# Fitting a helical minibinder to phosphoglycolate phosphatase

A leucine on a surface helix marks this site on a gammaproteobacterial phosphoglycolate phosphatase, a greasy spot with histidines and a serine nearby. The binder is a 64-residue, three-helix design. All structures and outcomes here are computed predictions, and none has been measured in an assay.

Target sequence: MTRPVRTVLFDLDGTLLDTAPDLAGALNAVLASNGREMLPFERIRPVVSHGGSALIELGFGLEPGHPDFEPLRKQLLDHYQAHIADQTRLFPGMETVLAELERRGLPWGVVTNKPGWLTQPLMDALGLGSRAASIVSGDTLAQRKPHPAPLLHACSRSGSDPAHCLYVGDAERDIEAGRRAGMATLVALFGYLLEDDRPQDWGASGLVRHPAEILEWLG

Starting binder: MARFSPALQSYYDKLMAYYAAWREELPSEERARYVEDGNPPGSPELQALDDALEAEYQRILAAR

The predicted pose of the binder on its target:
Amino acid sequence: MTRPVRTVLFDLDGTLLDTAPDLAGALNAVLASNGREMLPFERIRPVVSHGGSALIELGFGLEPGHPDFEPLRKQLLDHYQAHIADQTRLFPGMETVLAELERRGLPWGVVTNKPGWLTQPLMDALGLGSRAASIVSGDTLAQRKPHPAPLLHACSRSGSDPAHCLYVGDAERDIEAGRRAGMATLVALFGYLLEDDRPQDWGASGLVRHPAEILEWLG
Amino acid sequence: MARFSPALQSYYDKLMAYYAAWREELPSEERARYVEDGNPPGSPELQALDDALEAEYQRILAAR
Repeated sequence: MTRPVRTVLFDLDGTLLDTAPDLAGALNAVLASNGREMLPFERIRPVVSHGGSALIELGFGLEPGHPDFEPLRKQLLDHYQAHIADQTRLFPGMETVLAELERRGLPWGVVTNKPGWLTQPLMDALGLGSRAASIVSGDTLAQRKPHPAPLLHACSRSGSDPAHCLYVGDAERDIEAGRRAGMATLVALFGYLLEDDRPQDWGASGLVRHPAEILEWLG
Repeated sequence: MARFSPALQSYYDKLMAYYAAWREELPSEERARYVEDGNPPGSPELQALDDALEAEYQRILAAR
């Protein structure tokens, strides 16, 4: 925790990027296409970091294994892919954070459970793909967060010592993965938290309410 | 600039070899594309390697 930070890694949804508008749009398009009433944005937003399966469970009330579950999830993800960055942008203040990291010569990267076929076009659409030192997606390795392997992989690709890395995410699995990888961790309180989440109990090194607060942790 | 300790590097190298073997067992790219609740499990032999790697990593963590 007291070691200087040389690399910053970010979760994608609910941390680096505000993806909820496009994911909510995708869920509501699939609901409408299937004759179902759309959901208000505020009901969808907290679920976004839990992936397409959680969104289908929210919208249709179906469990994985129901015969309609996988076709609906495919519709959701195909719609989302076709509209990957219609509204998605960096969270307010995050561009300043990335620019300052780059000015200091500190590499930054992405570690997300989002699959690569969605991650890569999203990063490219926003001009971020060439700026990131590493992008590790949910299917880059056999293991996902909360397993530390994706974070260790990001360190290997950027030539970074995990003890000098800071991992920022909005979910308990992010904090678990980072701690297991030997990193300092921050909870992005501006992200997609469920009503029952208790981020103060996740064992993170700190909590940040605004992206600019991340810079205070660089040492 | 330190990267991985020797023990962590050894673990990481085995992890990458495990991943390569696991990818060779995958039946199709399309199926993998839409899996969200976890990557598909490998054969029982690959699962045993995964379990052994997990135990090795837990020992690395305990030694910190």

That leucine is the target's L152, and at the start the binder's F4, L8, Y12 and Y57 gather around it. Farther along, binder Y19 and W22 rest on the target loop around A142, and binder E36 pairs with target R73. Every mutation is in the binder, and each variant is built on and compared with the baseline, the best design so far.

## 1. Y11->F/E54->H

Y11->F/E54->H ranks far worse, and no reliable pose emerges. Binder Y11 only grazes the target, whereas E54 on helix 3 hydrogen-bonds to target H147 and forms a salt bridge with R180. Losing that acid is a plausible cause, though the mutations are not separated.

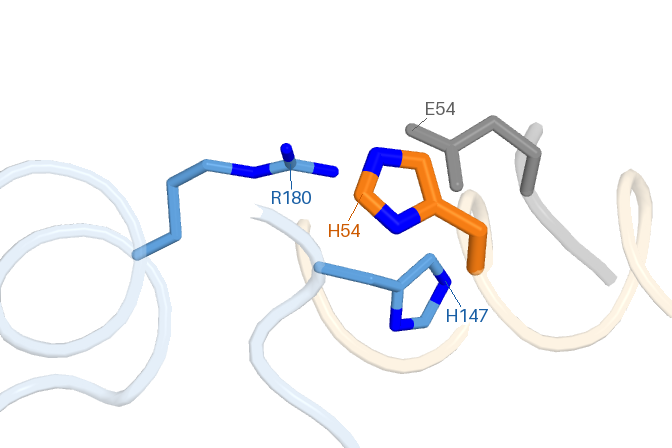
E54->H beside target H147 and R180, with the old side chain gray, the new one orange and target residues blue. The close-ups each come from a single predicted structure, whose polar contacts are dashed; the text follows the consensus of the predictions, so the two can differ.

## 2. Y11->L/Y34->V

Y11->L/Y34->V is expected to hurt badly. In the baseline, Y34 on binder helix 2 lies against target K74, L77 and W117 and hydrogen-bonds to D78. Valine has neither the reach nor the hydroxyl, which may be why this variant cannot be placed with confidence.

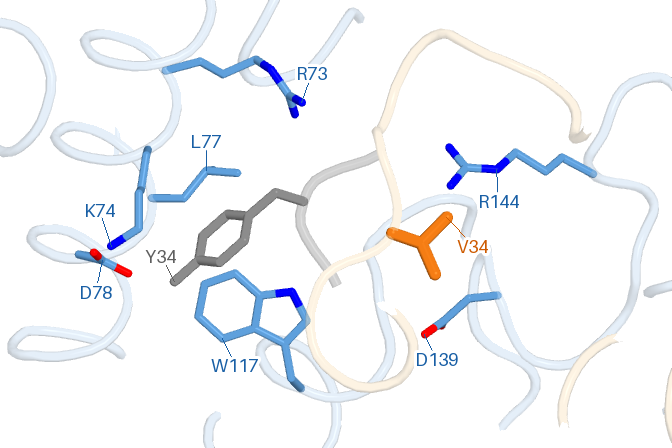
Y34->V laid onto the earlier pose, near target K74, L77, D78 and W117.

## 3. F4->Y/M16->E

F4->Y/M16->E ranks better and becomes the baseline. The pose shifts: binder residue 4 leaves the patch around target L152 for the G159–D161 loop. On helix 1, M16 rests on target L141, but its replacement hydrogen-bonds to target H153 and S156, taking over from binder Y12, which now reaches target C155 and the S160 backbone. A carboxylate suits those polar partners, though either mutation could drive the gain.

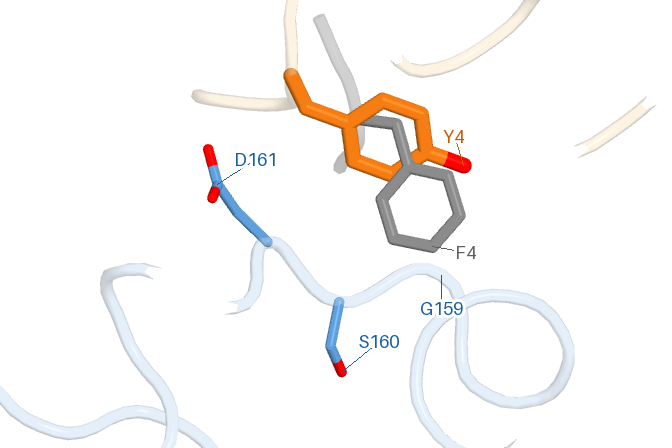
F4->Y near target G159, S160 and D161, with the old binder laid onto the new pose.

## 4. A2->Y/Y19->F

With A2->Y/Y19->F, the design ranks far worse. The new Y2 engages the target's G159–D161 loop, while binder Y4 loses its packing there. F19 touches target L141 just as the tyrosine does. The N-terminal tyrosines may compete for one loop, but a cost from the missing hydroxyl at 19 cannot be excluded.

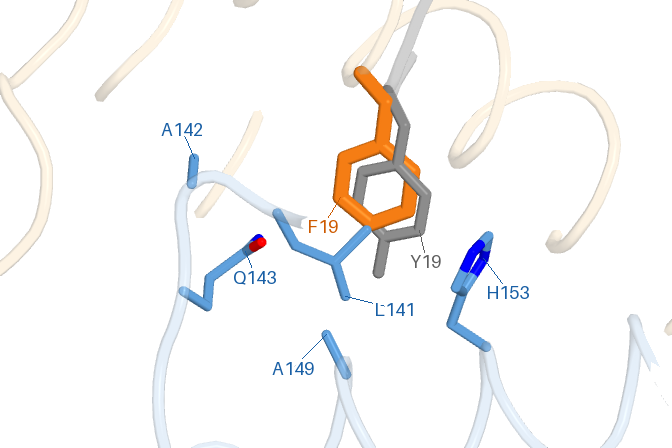
Y19->F with target L141, A142 and Q143.

## 5. Y11->F/D50->F

Y11->F/D50->F is expected to help, and both mutations are carried forward. Binder residue 11 sits against target L152 with either ring. On helix 3, residue 50 trades a hydrogen bond to target Q143 for packing across Q143, H147 and A149, and binder E54 also settles against that histidine. The broader nonpolar cover probably explains the gain. F11's presence here also points to E54->H as the problem in variant 1, albeit in a different pose.

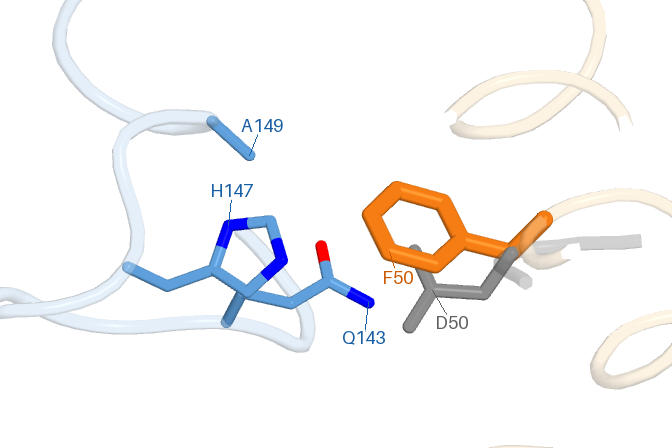
D50->F with target Q143, H147 and A149.

## 6. Y4->L/Y12->I

Y4->L/Y12->I ranks worse. Leucine keeps the loop contacts of binder residue 4, but I12 retains only target S156, losing C155 and the hydrogen bond to the S160 backbone. A short, branched side chain seems a poor substitute for tyrosine's length and polar tip.

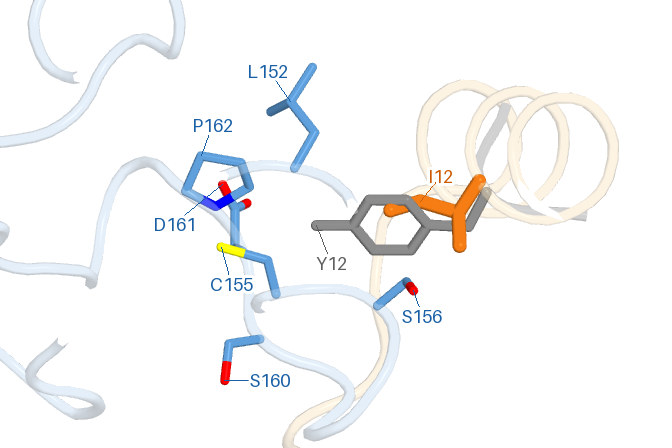
Y12->I with target C155, S156 and S160.

## 7. A2->Q/Y4->T

A2->Q/Y4->T ranks about the same, so the baseline stays. Binder residue 2 makes no lasting contact in either form, and T4 only brushes the target's G159–D161 loop. The ring at position 4 therefore looks dispensable in this pose.

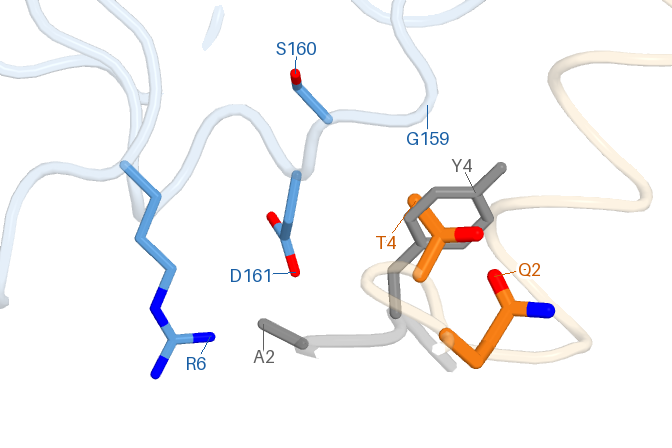
Y4->T and A2->Q with target R6, G159, S160 and D161.

## 8. W22->V/E36->N

W22->V/E36->N is expected to hurt greatly, and its pose is uncertain. Baseline W22 covers target L141 and A142, while E36, in a binder loop, hydrogen-bonds to target S53 and pairs with R73. Both replacements are shorter, and either could leave its partners out of reach.

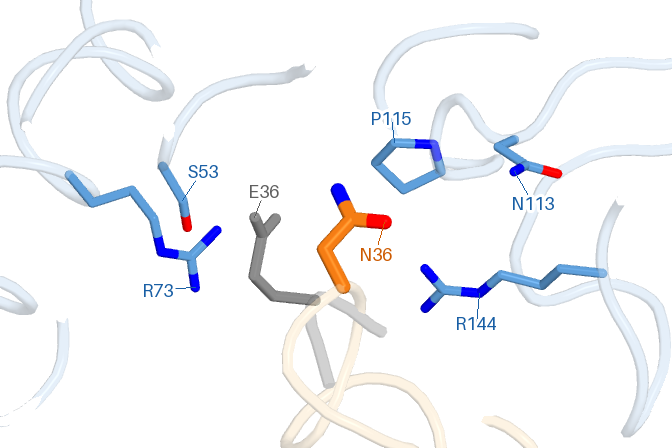
E36->N laid onto the earlier pose, near target S53, R73 and R144.

## 9. Y4->F/F50->D

The double reversion Y4->F/F50->D ranks worse. F4 touches the same target loop as Y4. D50 regains its hydrogen bond to target Q143 but gives up the ring's packing, and binder Y18 loses its own bond to that glutamine. Since position 4 tolerates even threonine, the loss of F50 is the likelier cause.

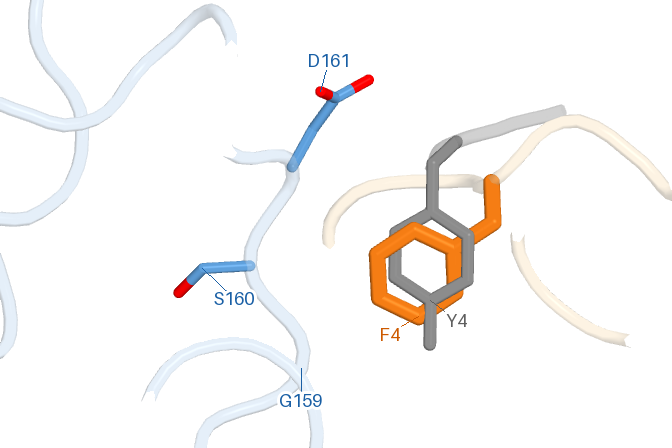
Y4->F with target G159, S160 and D161.

## 10. A2->P/V35->A

A2->P/V35->A leaves the ranking essentially unchanged and is not kept. Binder residue 2 still has no steady partner. Residue 35 hydrogen-bonds to target R144 through its backbone, which alanine does as well as valine.

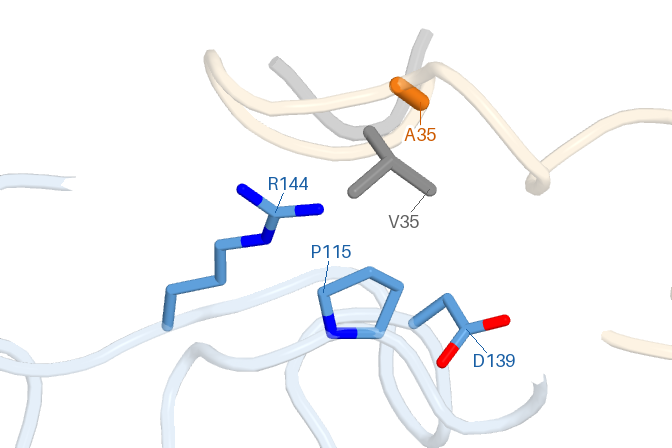
V35->A with target P115, D139 and R144.

## 11. E16->K/R64->I

E16->K/R64->I ranks far worse, with no dependable pose. Lysine cannot accept hydrogen bonds as E16 can at target H153 and S156, and it would bring positive charge near target R157. Isoleucine also removes the binder's C-terminal salt bridge to target D161, so both changes may contribute.

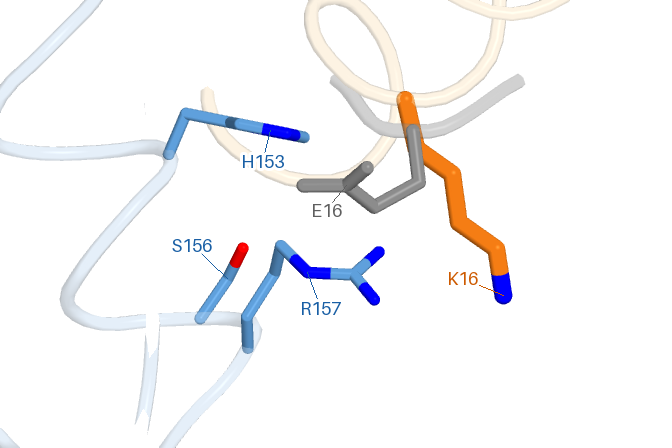
E16->K with target H153, S156 and R157.

## 12. L8->F/G38->E

L8->F/G38->E is expected to hurt. The larger residue 8 moves its contact from target D161 to P162, while residue 38 hardly reaches target R144 in either form. Binder E54 loses its packing on target H147, but helix 2 gains contacts, so the interface offers no clear explanation.

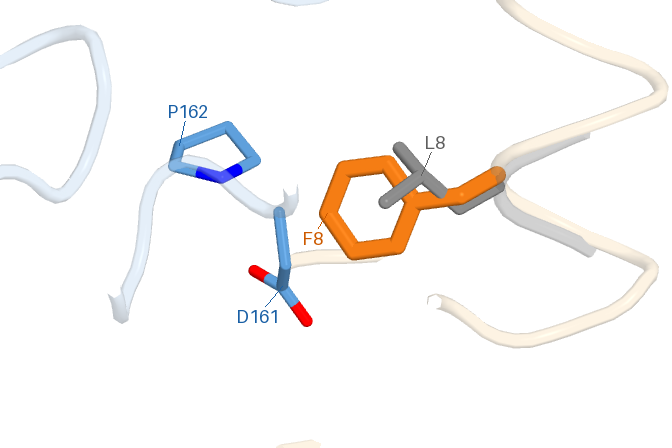
L8->F with target D161 and P162.

## 13. Y57->W/R64->Y

Y57->W/R64->Y ranks level with the baseline and is set aside. Tryptophan keeps target L152 and A181, adds P162, and moves its hydrogen bond from the A181 backbone to that of R180. Y64 hydrogen-bonds to target D161 without a charge. That salt bridge thus seems replaceable, which casts more suspicion on E16->K in variant 11.

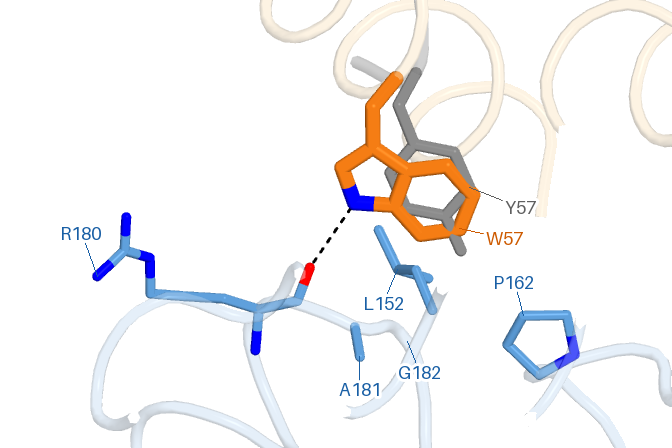
Y57->W with target L152, P162, R180 and A181.

## 14. F11->Y/Y57->D

F11->Y/Y57->D ranks far worse and cannot be docked with confidence. Both baseline rings lie against target L152. Earlier baselines accommodate Y11, so the likelier problem is D57, a short, charged side chain where an aromatic one covers target L152 and A181.

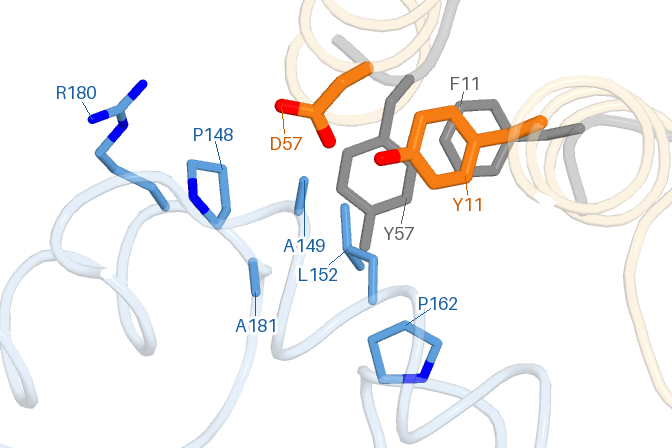
Y57->D and F11->Y with target L152, P162, R180 and A181.

## 15. E36->A/N39->H

E36->A/N39->H is expected to hurt severely. A36 loses target S53 and R73, making only a backbone hydrogen bond to R144. H39 keeps the bond to the backbone of target L141 but drops the one to G138. The binder loop probably suffers from one or both losses.

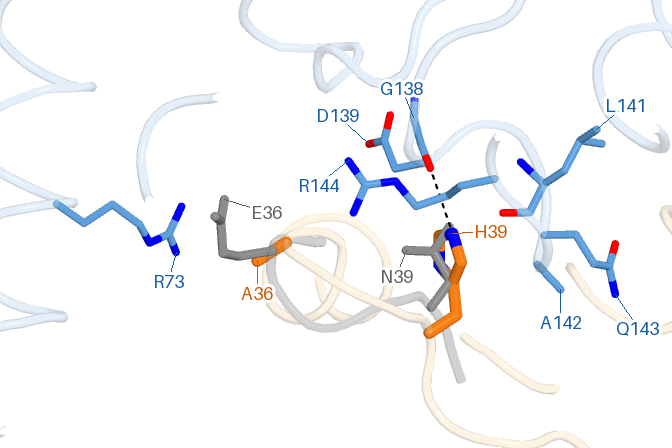
N39->H and E36->A with target R73, G138, L141 and R144.

## 16. W22->L/V35->Y

W22->L/V35->Y ranks far worse, leaving the pose unresolved. Leucine offers less surface than tryptophan to target L141 and A142, and tyrosine at 35 may crowd the target loop near R144. Both variants that shrink binder W22 fare badly, which suggests that it matters, although neither isolates it.

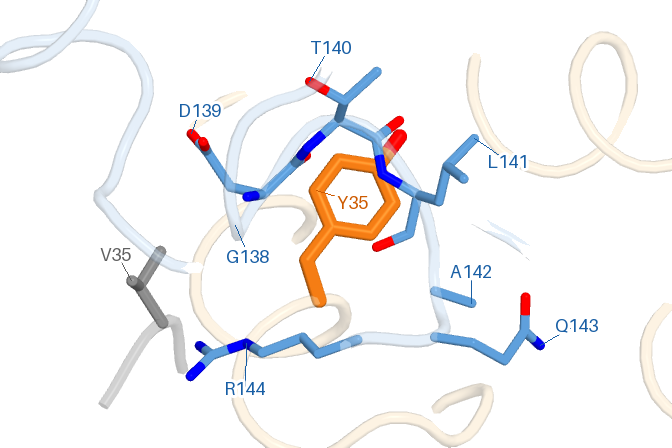
V35->Y laid onto the earlier pose, beside the target's G138–R144 loop.

## 17. E36->R/E54->D

E36->R/E54->D is expected to make little difference, and the baseline stands. R36 still lies against target S53 and R73, and a new salt bridge to target E70 may offset the like charge of R73. Reach and a charged partner seem to matter more here than the sign. The shorter D54 only skims target H147, with no net penalty evident.

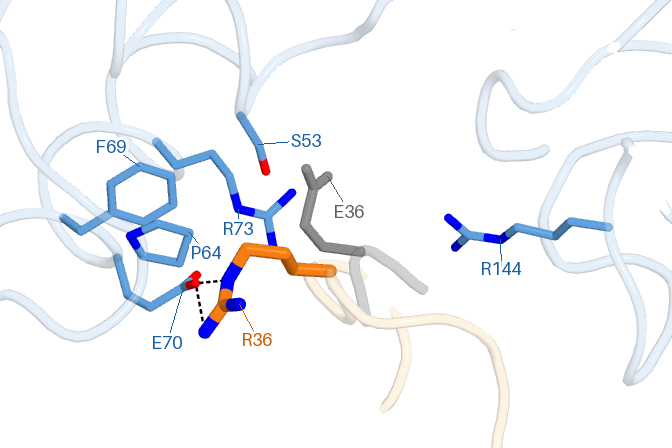
E36->R with target S53, F69, E70 and R73.

## The best design and what the target wants

The best design carries F4->Y/Y11->F/M16->E/D50->F, from variants 3 and 5. It ranks far better than the start, and its interface is predicted with confidence.

Final binder: MARYSPALQSFYDKLEAYYAAWREELPSEERARYVEDGNPPGSPELQALFDALEAEYQRILAAR

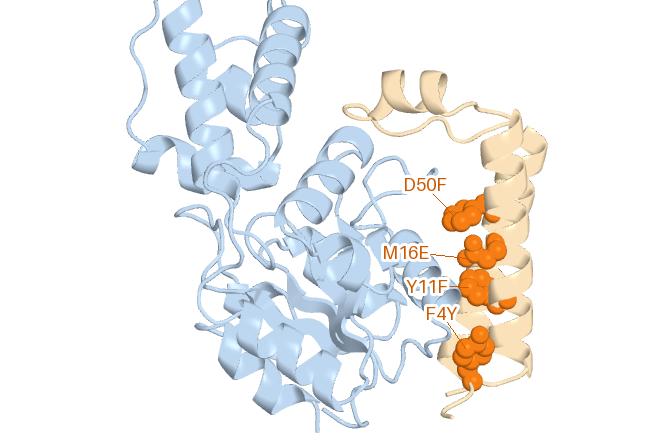
The final complex, with the target pale blue, the binder pale orange and side chains changed from the start as orange spheres.

Because the mutations come in pairs, each position's role is an inference. The predictions favor aromatic cover along the target: binder F11 and a tyrosine or tryptophan at 57 on target L152, binder F50 across target Q143, H147 and A149, and binder W22 on target L141 and A142.

Around these rings they favor well-placed polar groups. The binder does best with glutamate at 16 for target H153 and S156, tyrosine at 12 and asparagine at 39 for the target backbone, and a long, charged side chain at 36 near target E70 and R73.

Binder positions 2, 4, 35 and 64 allow some variation, although the variants with tyrosine at 2 or 35 fare badly. The predictions also argue against shrinking the rings at 12 and 22, and against aspartate at 50 or 57, lysine at 16, histidine at 54 and a short, neutral residue at 36.